Scientist: The target is Immunity protein 50 of a polymorphic toxin system, from Nocardiopsaceae: MPGLQALRGAVLDGVWLDAPGHRVIVTLRADRESDQVSHTLVLEGVTDFSFFDDVPEPWAEAQVADIATEHEPGTMRLDVSFETAAAGLAITCAKGVLHRNSRRA

The starting design is a 70-residue minibinder: LPRRRRSLRARFAPDGSSARIEARHGREPIVIVLDAATLDERIARRAEDALNALLGGSVRFTINVIPREQ

A model of the two together, with the target as the first chain:
């Protein structure tokens, strides 16, 4: 999936679970505080989603450290790891698209 | 010191009839089943509020009941 490396350093903002549509939408804020850039990752044909956050208090928002994808016919597995915490995001889906948005916050 | 902070797992039924969300707070999971037959905006909002209360501060979760309107 092209462009995923643009997510390095981004901060996980939210997750939208669209059960009827089998869709997960992940929003992330860019780490560059001056640009008001966000990313929207739209994952379709989702069968499994997991998130874990094993970080004691106090905790700052963790930045994406690495992103890995594995592709099989009709199936993609996305694994996201975070820099400062034992946190991760794993999604099994049919496909995904990454959008970059500029917004005024 | 709490051991495990938070986790969430969601599994979507292949036929679109349901989604099962398991949220963990330490060792005690909370299971939420979103059944297409009973899901509506009020139920989805209550589930969303419960998940965010459990998993709070670090990530915002939204449960979306999207009609195909266009």

How does it sit?

Colleague: Its first strand pairs with the target's Thr47 to Asp53 strand, while its fourth runs along target Asp13 to Leu17. Binder Leu8, Phe12 and Phe61 rest against largely hydrophobic target side chains. All structures and binding outcomes here are computational estimates, and none has been measured.

Scientist: Binder Ile21, in the second strand, only grazes target Leu17. What does I21Y do?

Colleague: It is predicted to bind more tightly and becomes the baseline. Tyr21 settles against target Leu17, probably because the ring reaches farther. Binder Phe12 also gains contact with target Asp18, though binder Arg9 loses its salt bridge to target Asp48.

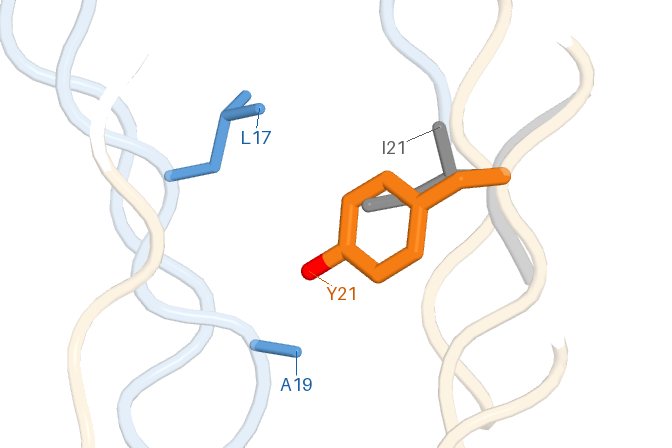
I21Y is shown with the old side chain gray, the new one orange, and target Leu17 and Ala19 blue. Throughout, dashed lines are the polar contacts of just the one model drawn; the text follows the consensus of the predictions, so the two can differ.

Scientist: And P14N? That loop proline's backbone hydrogen-bonds to target His22.

Colleague: Computed binding goes down, so proline stays. Asn14 makes no lasting contact, the pose shifts, and binder Tyr21 leaves target Leu17. Proline's rigidity may help position this loop.

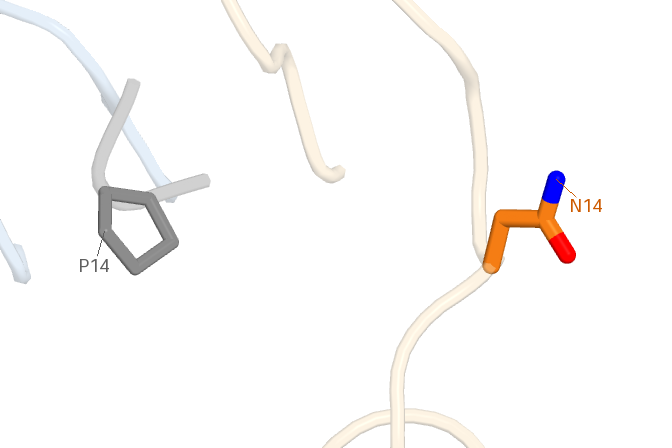
P14N is shown with the old binder laid onto the new pose.

Scientist: What about A10Y, P14K and N64W together? Binder Ala10 pairs with and rests on target Phe49, the proline bonds to target His22, and binder Asn64 hydrogen-bonds to target Leu17 and Asp18.

Colleague: That is a large predicted loss, and the baseline stands. No reliable pose emerges. Crowding by larger side chains is plausible, but no single replacement can be blamed.

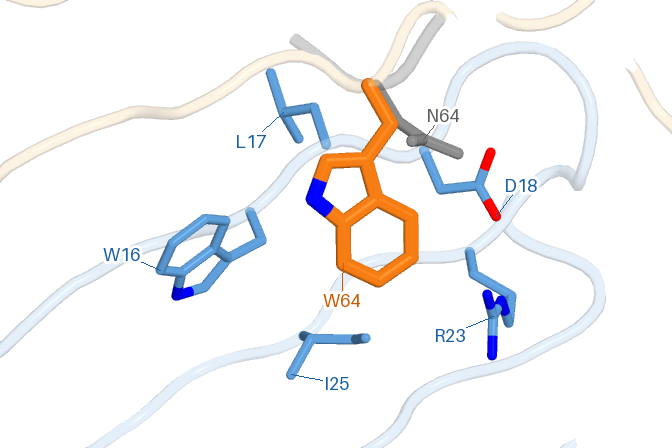
N64W appears with target Trp16, Leu17, Asp18, Arg23 and Ile25.

Scientist: In the binder's first strand, Ser7 lies against target Phe52. How does S7Q fare?

Colleague: It is predicted to be tolerated, without enough change to be kept. Gln7 touches the same ring, apparently gaining nothing from its length.

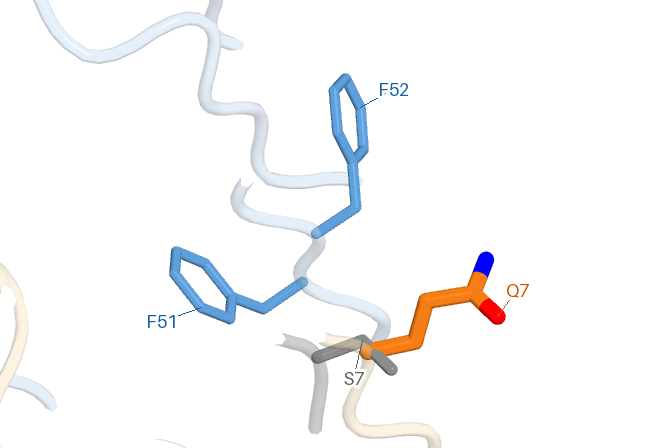
S7Q appears with target Phe51 and Phe52.

Scientist: What about N64P? This loop asparagine pairs with the backbone of target Leu17, and both touches and hydrogen-bonds to target Asp18.

Colleague: Computed binding goes up sharply, making this the baseline. Pro64 gives up those hydrogen bonds and nestles against target Trp16, Leu17 and Asp18, while binder Ala36 reaches target Pro20. The ring's fit and a stiffer backbone probably outweigh the lost bonds.

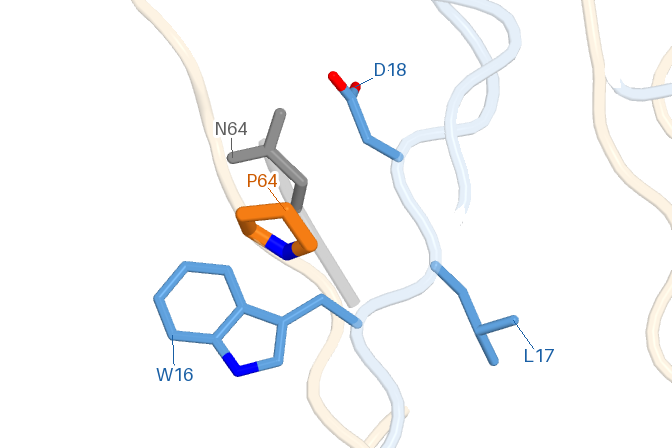
N64P is drawn with target Trp16, Leu17 and Asp18.

Scientist: Binder Phe61, in the fourth strand, contacts target Val15, Phe49 and Phe51. What happens with F61R?

Colleague: It is predicted to be severely damaging and is dropped. The model finds no convincing pose, likely because this hydrophobic patch accommodates a charge poorly.

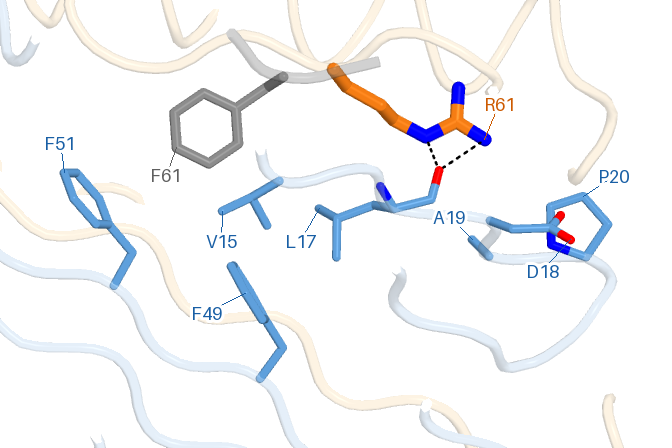
F61R is shown with target Val15, Leu17, Phe49, Phe51 and nearby residues.

Scientist: And R5E, where the loop arginine forms a salt bridge with target Asp54?

Colleague: Predicted binding hardly moves, so arginine remains. Glu5 pairs with the backbone of target Asp53 and touches target Asp54 and Val55. Those contacts may compensate, or the salt bridge may contribute little.

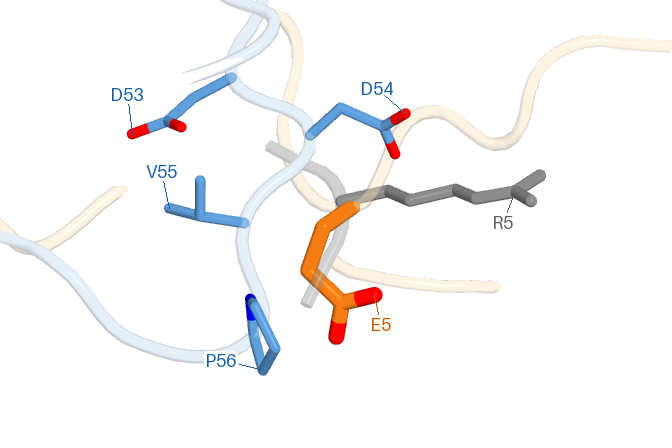
R5E appears with target Asp53, Asp54, Val55 and Pro56.

Scientist: Binder Pro64 lies against target Trp16, Leu17 and Asp18. What does P64K give?

Colleague: A large predicted loss, so proline is retained. Lys64 restores the backbone bond to target Leu17 but keeps close packing only with target Asp18. As with asparagine, that bond seems worth less than proline's shape.

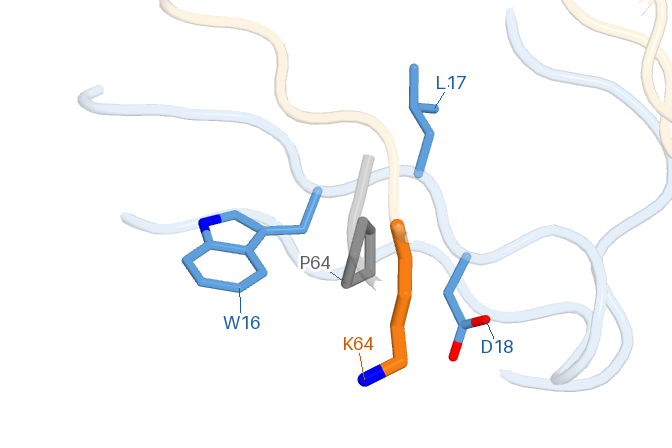
P64K is drawn with target Trp16, Leu17 and Asp18.

Scientist: How about A36V, V59P and V65S, all in loops? Binder Ala36 touches target Pro20, binder Val59 touches target Leu12, and binder Val65 has no consistent partner.

Colleague: Together they are predicted to be advantageous, and all three enter the baseline. Pro59 keeps target Leu12 and adds target Phe51 and Trp59. Val36 still meets target Pro20, which Ser65 brushes and binder Leu39 now contacts. Binder Arg9 regains its salt bridge. Broader hydrophobic contact may explain the gain, but the replacements' contributions cannot be separated.

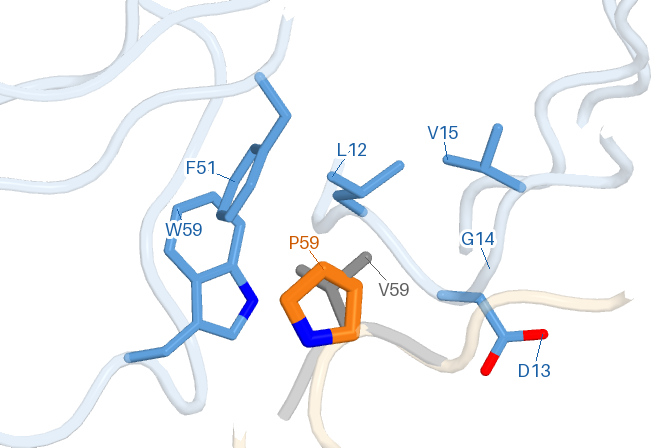
V59P appears with target Leu12 through Val15, Phe51 and Trp59.

Scientist: Binder Thr62, in the fourth strand, pairs with target Val15 and Leu17 and leans on target Trp16. What about T62Y?

Colleague: Computed binding is essentially unchanged, as is the baseline. Tyr62 keeps the same contacts, which suggests that backbone pairing matters more here than side-chain size.

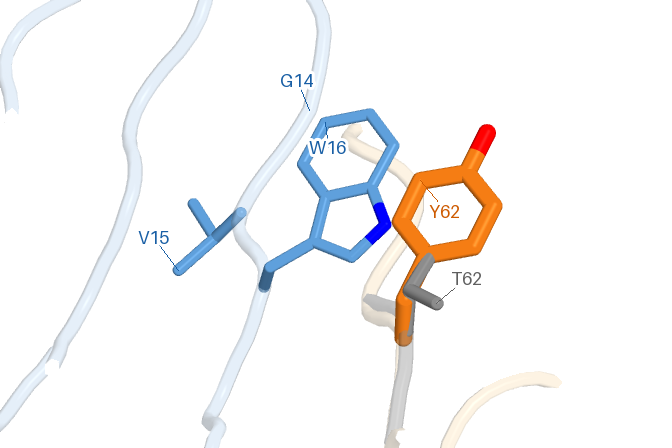
T62Y is shown with target Gly14, Val15 and Trp16.

Scientist: Consider R4K, R5I and L8K. Binder Arg4 skims target Asp53 and Val55, and binder Arg5 bridges to target Asp54. In the first strand, binder Leu8 rests on target Phe49 and pairs with target Phe51.

Colleague: This design is predicted to bind far more weakly and is set aside. Lys4 contacts target Phe52 and Asp54, Ile5 has no stable partner, and Lys8 keeps its backbone bond but loses target Phe49. A charge beside those aromatic rings is a plausible cause, though this design does not isolate it.

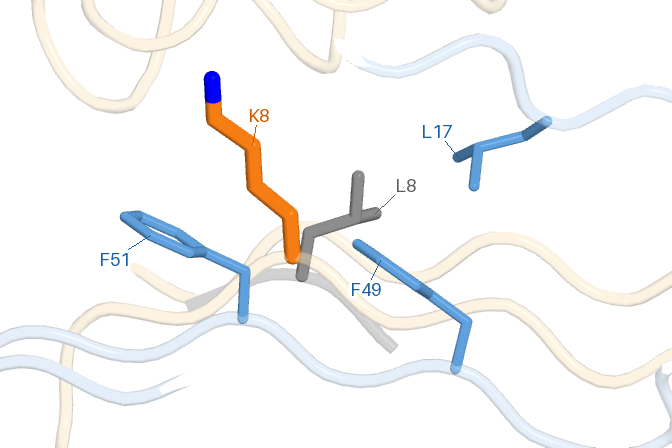
L8K appears with target Leu17, Phe49 and Phe51.

Scientist: What does F61H do to the ring lying against target Val15, Phe49 and Phe51?

Colleague: Computed binding falls steeply, so phenylalanine stays. There is no dependable pose. With arginine faring similarly, the patch appears to need hydrophobicity that a smaller, polar ring cannot supply.

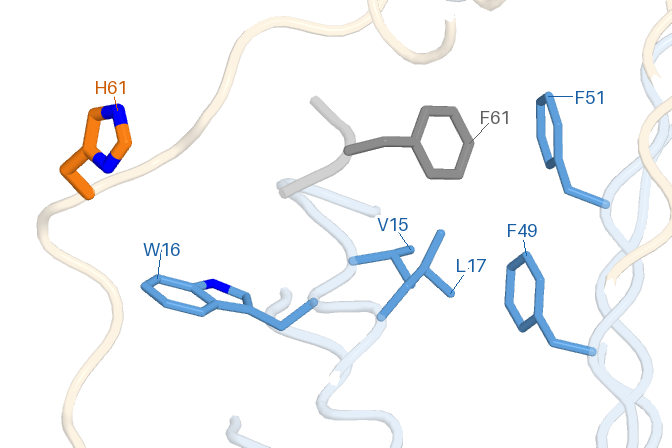
F61H is laid onto the earlier design's pose, with target Val15, Trp16, Leu17, Phe49 and Phe51.

Scientist: Near the binder's end, the backbone of Glu69 hydrogen-bonds to target Arg23. And E69Y?

Colleague: It is predicted to be neutral and is not adopted. Tyr69 only brushes target Arg23, and binder Arg68 loses target Ile25, so these tail contacts may count for little.

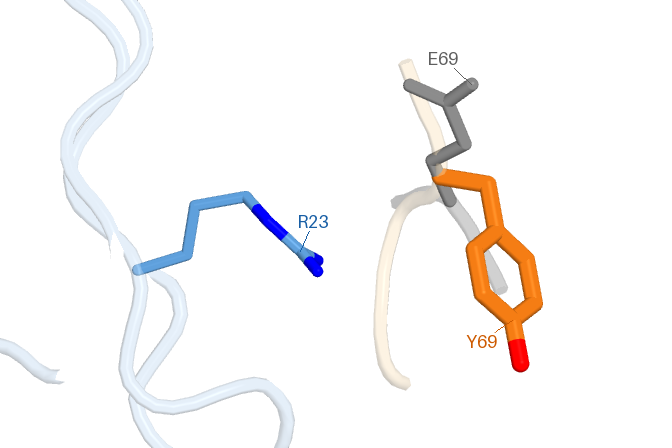
E69Y is drawn with target Arg23.

Scientist: How does S58N fare, where the loop serine just reaches target Trp59?

Colleague: Computed binding stays about level, and the baseline holds. Asn58 touches that ring just as lightly, so swapping these small polar residues seems to matter little.

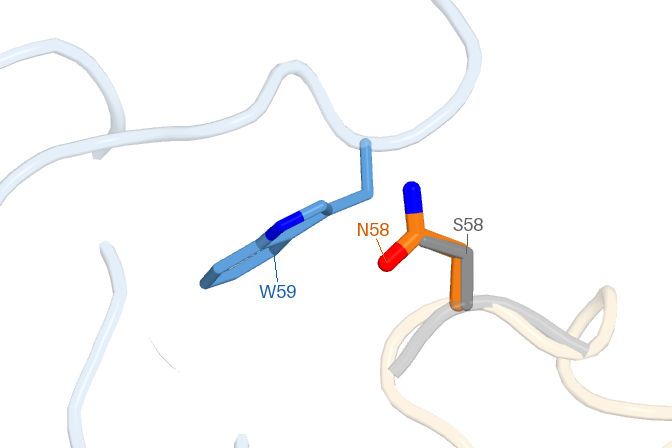
S58N is shown with target Trp59.

Scientist: What about L8H, at the leucine that rests on target Phe49 and pairs with target Phe51?

Colleague: The predicted loss is large, and leucine is kept. His8 preserves the backbone bond but loses its hold on target Phe49, as lysine did, and some binder tail contacts disappear. Strand pairing here apparently needs support from a nonpolar side chain.

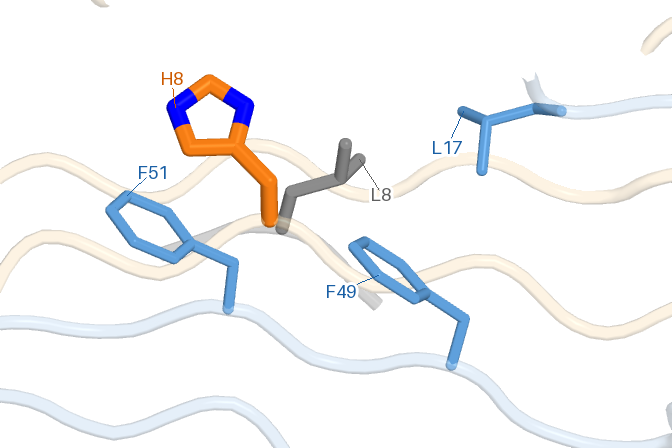
L8H appears with target Leu17, Phe49 and Phe51.

Scientist: And A10L, F12R and R60N? Binder Ala10 lies against target Phe49. Binder Phe12, also in the first strand, pairs with target Thr47 and contacts target Leu17, Asp18, Ala19, His22, Val24 and Val46. Binder Arg60 pairs with target Asp13 and Val15.

Colleague: The combination is predicted to bind more weakly and is not carried forward. Leu10 adds target Leu17. Arg12 hydrogen-bonds to target Ala19, His22 and Thr47 but abandons the hydrophobic cluster, while Asn60 pairs only with target Val15. Losing the phenyl ring may be responsible, although the other replacements could contribute.

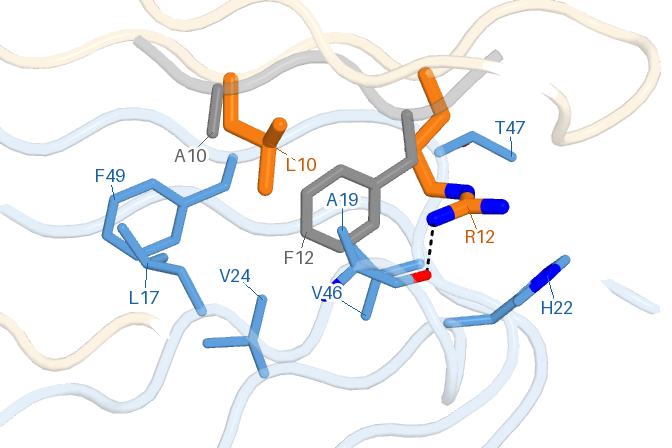
F12R and A10L appear with target Leu17, Ala19, His22, Val24, Val46, Thr47 and Phe49.

Scientist: Which design comes out best overall?

Colleague: The one carrying I21Y, A36V, V59P, N64P and V65S, predicted to bind far more tightly than the start: LPRRRRSLRARFAPDGSSARYEARHGREPIVIVLDVATLDERIARRAEDALNALLGGSPRFTIPSIPREQ

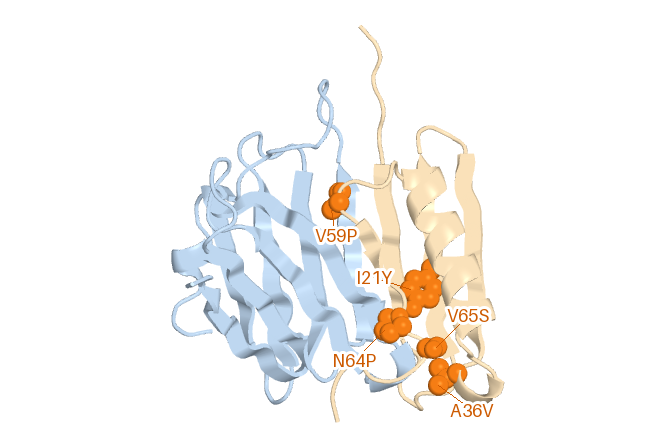
The final complex shows the target in pale blue and the binder in pale orange, with side chains that differ from the start as orange spheres.

Scientist: So what does this target want from a binder?

Colleague: The predictions favor backbone pairing along both target strands, supported by nonpolar side chains. The clearest cases are binder Leu8 against target Phe49, and binder Phe61 against target Val15, Phe49 and Phe51. They also favor tyrosine at binder position 21, reaching target Leu17, proline at 64, beside target Trp16, and keeping proline at 14. Binder Phe12 and Pro59 look useful too, although that evidence comes from combined replacements.

Binder positions 5, 7, 58, 62 and 69 tolerate the single replacements tried, with no clear predicted gain. The predictions argue against charged or polar side chains at binder positions 8 and 61, and probably 12, and against trading the fit of binder Pro64 for a backbone hydrogen bond.